Interviewer: What surface of the target does the binder cover?

Designer: A largely helical face of arsenate reductase and its neighbouring loops, where charged side chains surround small hydrophobic patches. All structures and binding effects here come from computation, not from experiments.

Interviewer: Here is the target: MTDLTLYHNPRCSKSRGALELLQAQGLTPIVVRYLETPLDAAQLKALLGKLQISARQLLRTGEEEYKTLNLVDESLSETQLIAAIATHPKLMERPILETADKAVIGRPPEKILEILP

And the starting antibody Fv: VH: QVQLVQSGAEVKKPGASVKVSCKASGYTFTLYPMHWVRQAPGQGLEWMGYILPKFDDAEYNQKFKDRVTMTRDTSTSTVYMELSSLRSEDTAVYYCARVNLKQMGFAYWGQGTLVTVSS VL: DVVMTQSPLSLPVTLGQPASISCRSSQSLVNSNGNNKLHWFQQRPGQSPRRLIYKASNRDSGVPDRFSGSGSGTDFTLKISRVEAEDVGVYYCSQDYTEHTTFGGGTKVEIK

How are residues labelled?

Designer: Sequentially along each chain. Antibody residues carry HC or LC, for heavy or light chain, and the rest are the target's.

Interviewer: What does LC N33G do?

Designer: Predicted binding is essentially unchanged, so the start remains the running best. In CDR-L1, LC Asn33 hydrogen-bonds to Lys102 and the Glu114 backbone and rests against Ile115. Glycine only grazes Lys102, which suggests those contacts are dispensable.

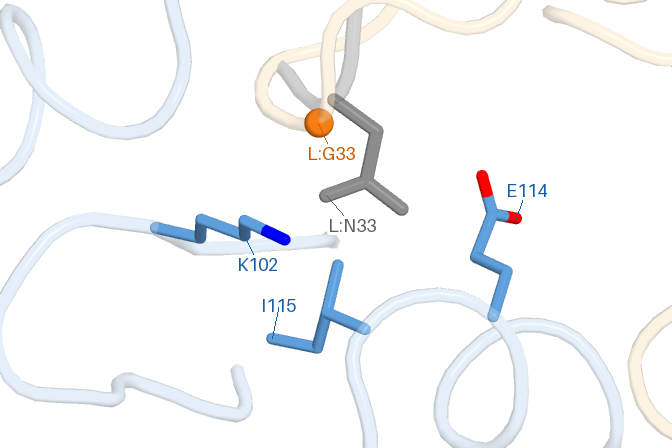
LC N33G near Lys102, Glu114 and Ile115, with the old side chain gray, the new one orange and target residues blue. Each close-up shows one of several predicted models, with close polar atoms joined by dashes; some don't hold up in repeat predictions, and the text doesn't count them.

Interviewer: And HC F55I, in CDR-H2?

Designer: A large predicted loss. The ring lies across Ser13, Arg16 and Gly17, while isoleucine reaches only Ser13, and HC Leu31 loses Glu20. A branched side chain probably cannot cover this helix as a flat ring does.

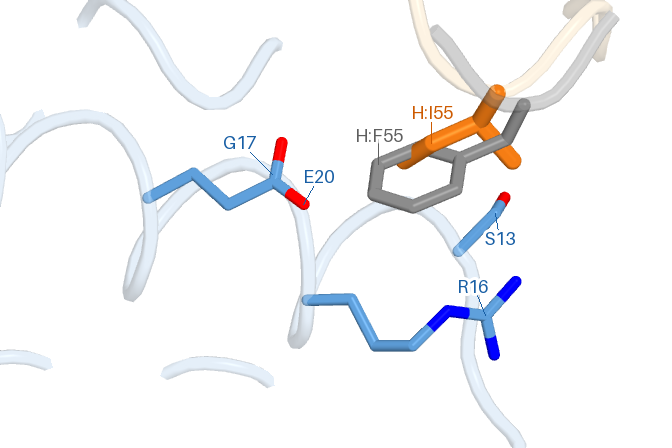
HC F55I beside Ser13, Arg16, Gly17 and Glu20.

Interviewer: What about LC E99L, in CDR-L3?

Designer: Predicted affinity is much lower. Glutamate forms a salt bridge with Arg107, which leucine merely brushes. The bridge to Lys14 also shifts from HC Glu59 to HC Asp57. This basic patch seems to need an acidic partner.

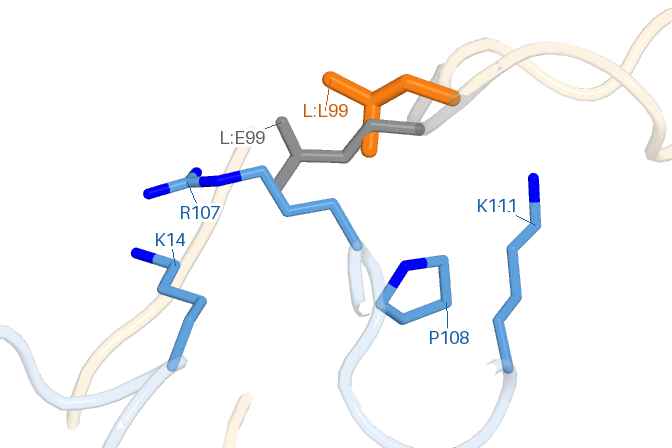
LC E99L with Lys14, Arg107, Pro108 and Lys111.

Interviewer: How does LC K37M fare?

Designer: Predicted binding is improved, making this the running best. The CDR-L1 lysine pairs with Glu114 but also sits near the positive Lys111. Methionine keeps the packing against Glu114 without a charge, so relieving repulsion apparently outweighs losing the salt bridge.

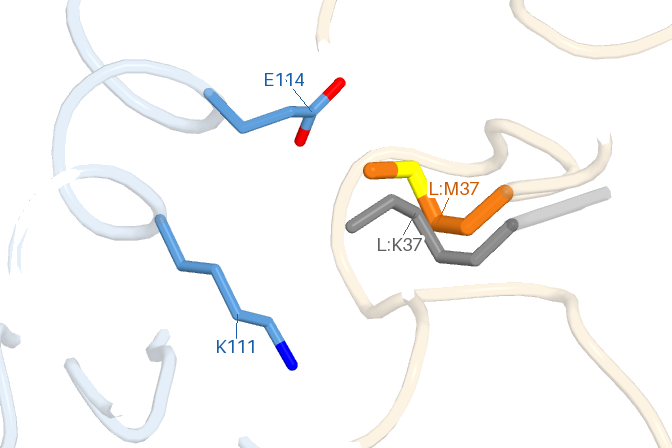
LC K37M beside Lys111 and Glu114.

Interviewer: What happens with HC Y50M?

Designer: The modelled interaction gets far weaker. Both side chains lie against Lys14 and Pro108 from CDR-H2, so the contacts don't explain it. Perhaps the rigid ring fills the space better.

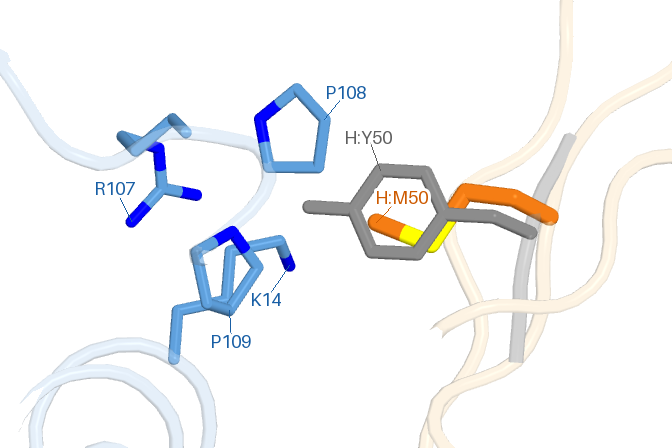
HC Y50M with Lys14, Arg107, Pro108 and Pro109.

Interviewer: And HC F55Y + LC N35D together?

Designer: A predicted gain, and both join the running best. Tyrosine keeps Ser13 and Arg16, gives up Gly17 and adds a hydrogen bond to Glu20. In CDR-L1, aspartate loses asparagine's hydrogen bond to Glu114. Elsewhere, HC Asp57 pairs with Lys14 and LC Ser32 bonds to the Lys50 backbone, while LC Lys55 loses its bridge to Glu114. The new hydroxyl may contribute, but neither change is tested alone.

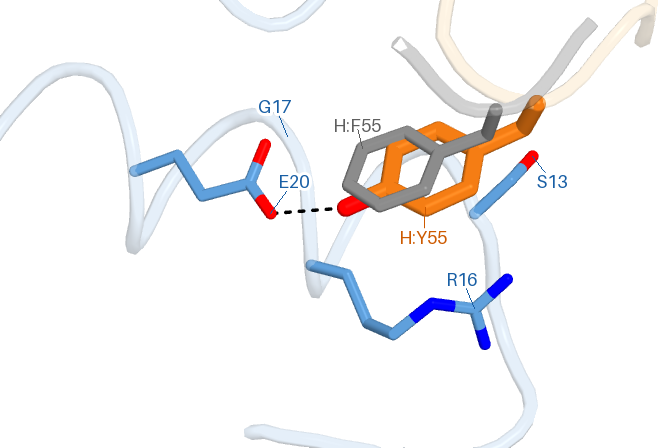
HC F55Y with Ser13, Arg16, Gly17 and Glu20.

Interviewer: What does LC N31S bring?

Designer: It is expected to hurt. Serine retains this CDR-L1 position's hydrogen bond to Glu114, but LC Asp35 now sits near that like charge. LC Ser32 loses the Lys50 backbone and LC Glu99 loses Pro108. The shorter side chain may let the loop settle less favorably, although LC Asn33 gains contact with Glu114.

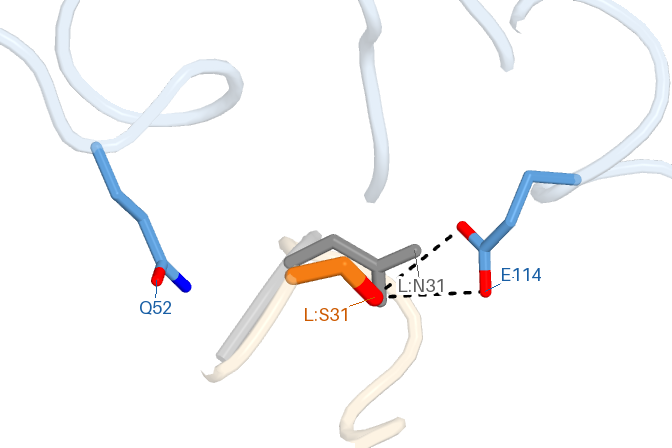
LC N31S near Gln52 and Glu114.

Interviewer: How about HC Y55P + A58T?

Designer: Predicted binding is sharply reduced. Proline keeps Ser13 but loses Arg16 and the Glu20 hydrogen bond, and HC Leu52 slips off Ser13. HC residue 58 hardly reaches Lys14 either way. Losing the ring is the likelier cause, given the isoleucine variant, though threonine could contribute.

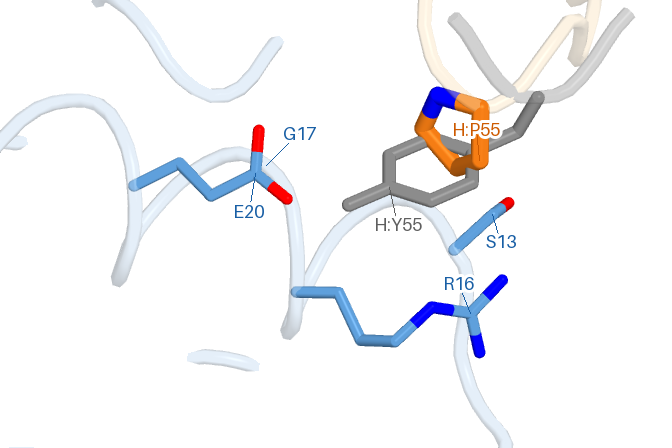
HC Y55P with Ser13, Arg16, Gly17 and Glu20.

Interviewer: And LC M37G + D96H?

Designer: Predicted affinity is lower. Glycine gives up methionine's packing on Glu114. In CDR-L3, histidine keeps the backbone hydrogen bond to Lys111 and adds a bond to Glu110, while HC Glu59 loses a bridge to Arg107. Either the emptied space or the lost acid near Lys111 could be responsible.

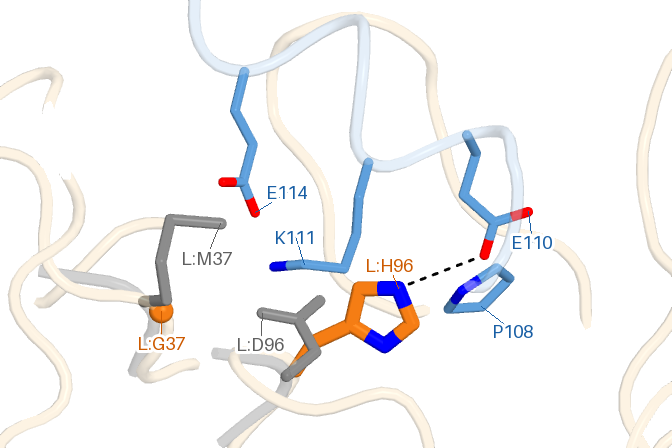
LC M37G + D96H with Pro108, Glu110, Lys111 and Glu114.

Interviewer: What comes of HC Y55F + V99E?

Designer: The modelled interaction gets weaker. Phenylalanine regains Gly17 but drops the bond to Glu20. In CDR-H3, valine packs against Glu110, whereas glutamate brings a like charge there. HC His35 loses its hydrogen bond to Glu110, and HC Leu31 leaves Glu20 and Ala24. Repulsion is plausible, but the two effects can't be separated.

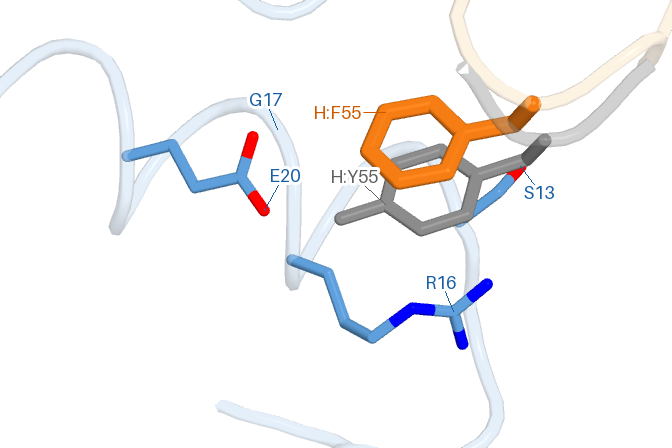
HC Y55F beside Ser13, Arg16, Gly17 and Glu20.

Interviewer: What about HC Y50R?

Designer: A large predicted loss, with no reliable placement of the antibody, so new contacts can't be read. Arginine would bring positive charge toward Lys14, but neutral methionine also fares badly, which points to the missing ring as a shared cause.

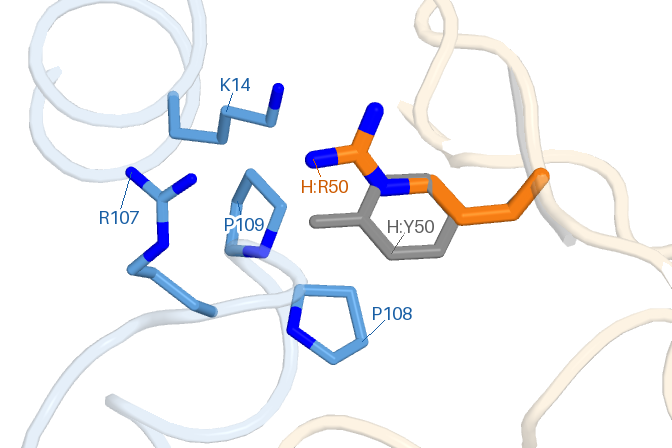
HC Y50R laid onto the earlier design's pose, with Lys14, Arg107, Pro108 and Pro109.

Interviewer: And HC Y32H, in CDR-H1?

Designer: It is expected to help, and joins the running best. The tyrosine touches Leu21 in the starting design, but by now neither it nor histidine contacts the target consistently. The contacts offer no explanation, though an effect on loop shape is possible.

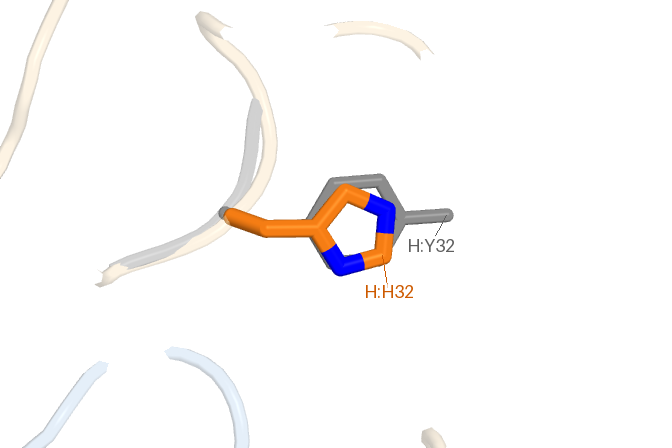
HC Y32H, with no target residue close enough to be drawn.

Interviewer: How does LC N31M fare?

Designer: Predicted affinity falls steeply. Asparagine hydrogen-bonds to Glu114 and, through its backbone, to Gln52. Methionine trades both for packing on Val104 and Glu114, while HC His35 loses Glu110 and HC Leu31 loses Glu20 and Ala24. Taken with serine, this suggests that both size and polarity matter.

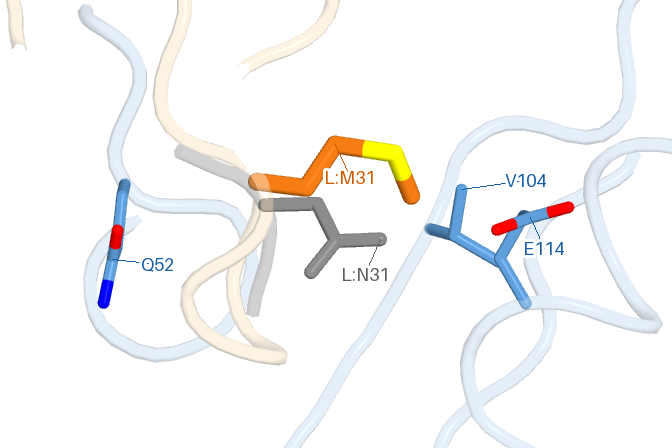
LC N31M with Gln52, Val104 and Glu114.

Interviewer: What does HC P33R do?

Designer: Predicted binding is greatly reduced, and no dependable pose emerges. The CDR-H1 proline sits against Glu110. Arginine might seem a natural partner for that acid, but it may be too bulky, or the loop may need proline's rigidity.

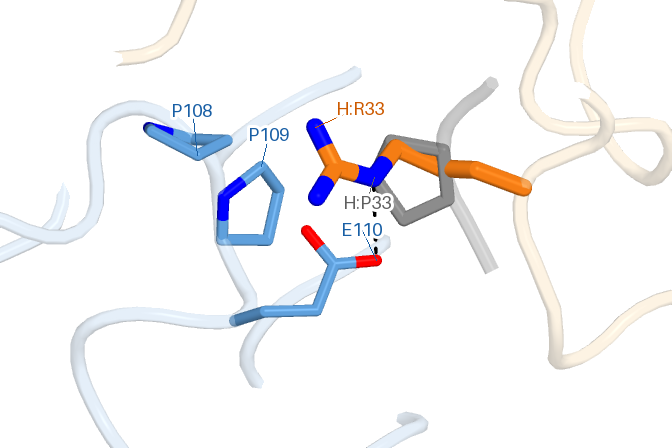
HC P33R with Pro108, Pro109 and Glu110.

Interviewer: Which design is best overall?

Designer: The one carrying HC Y32H + F55Y and LC N35D + K37M. Its predicted binding is far better than the start's, and its interface is modelled with confidence. Its sequence is: VH: QVQLVQSGAEVKKPGASVKVSCKASGYTFTLHPMHWVRQAPGQGLEWMGYILPKYDDAEYNQKFKDRVTMTRDTSTSTVYMELSSLRSEDTAVYYCARVNLKQMGFAYWGQGTLVTVSS VL: DVVMTQSPLSLPVTLGQPASISCRSSQSLVNSNGDNMLHWFQQRPGQSPRRLIYKASNRDSGVPDRFSGSGSGTDFTLKISRVEAEDVGVYYCSQDYTEHTTFGGGTKVEIK

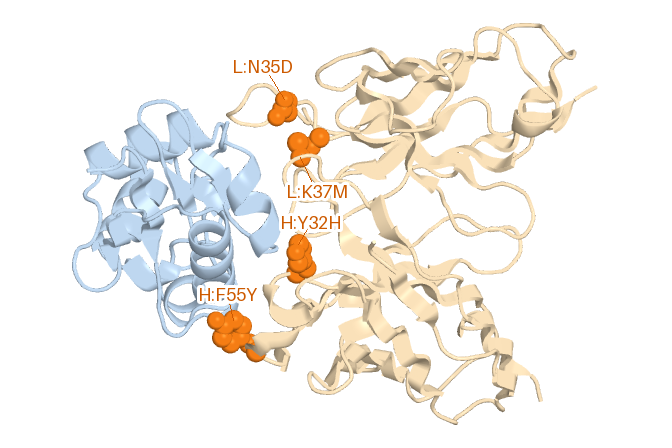
The final complex, with the target pale blue, the binder pale orange and side chains that differ from the start as orange spheres.

Interviewer: So what does this target want from a binder?

Designer: The predictions favor aromatic rings at HC 50, against Lys14 and Pro108, and at HC 55, over Ser13 and Arg16, where tyrosine also reaches Glu20. They favor an acid at LC 99 for Arg107, asparagine at LC 31 for Glu114, and neutral methionine at LC 37 between Lys111 and Glu114. Around Glu110, they support keeping HC Pro33 and probably HC Val99. Histidine is preferred at HC 32 for unclear reasons, while LC 33 tolerates glycine.

They argue against removing either ring, stripping the charge that faces Arg107, putting arginine at HC 33, or placing like charges beside Lys111 and, less certainly, Glu110.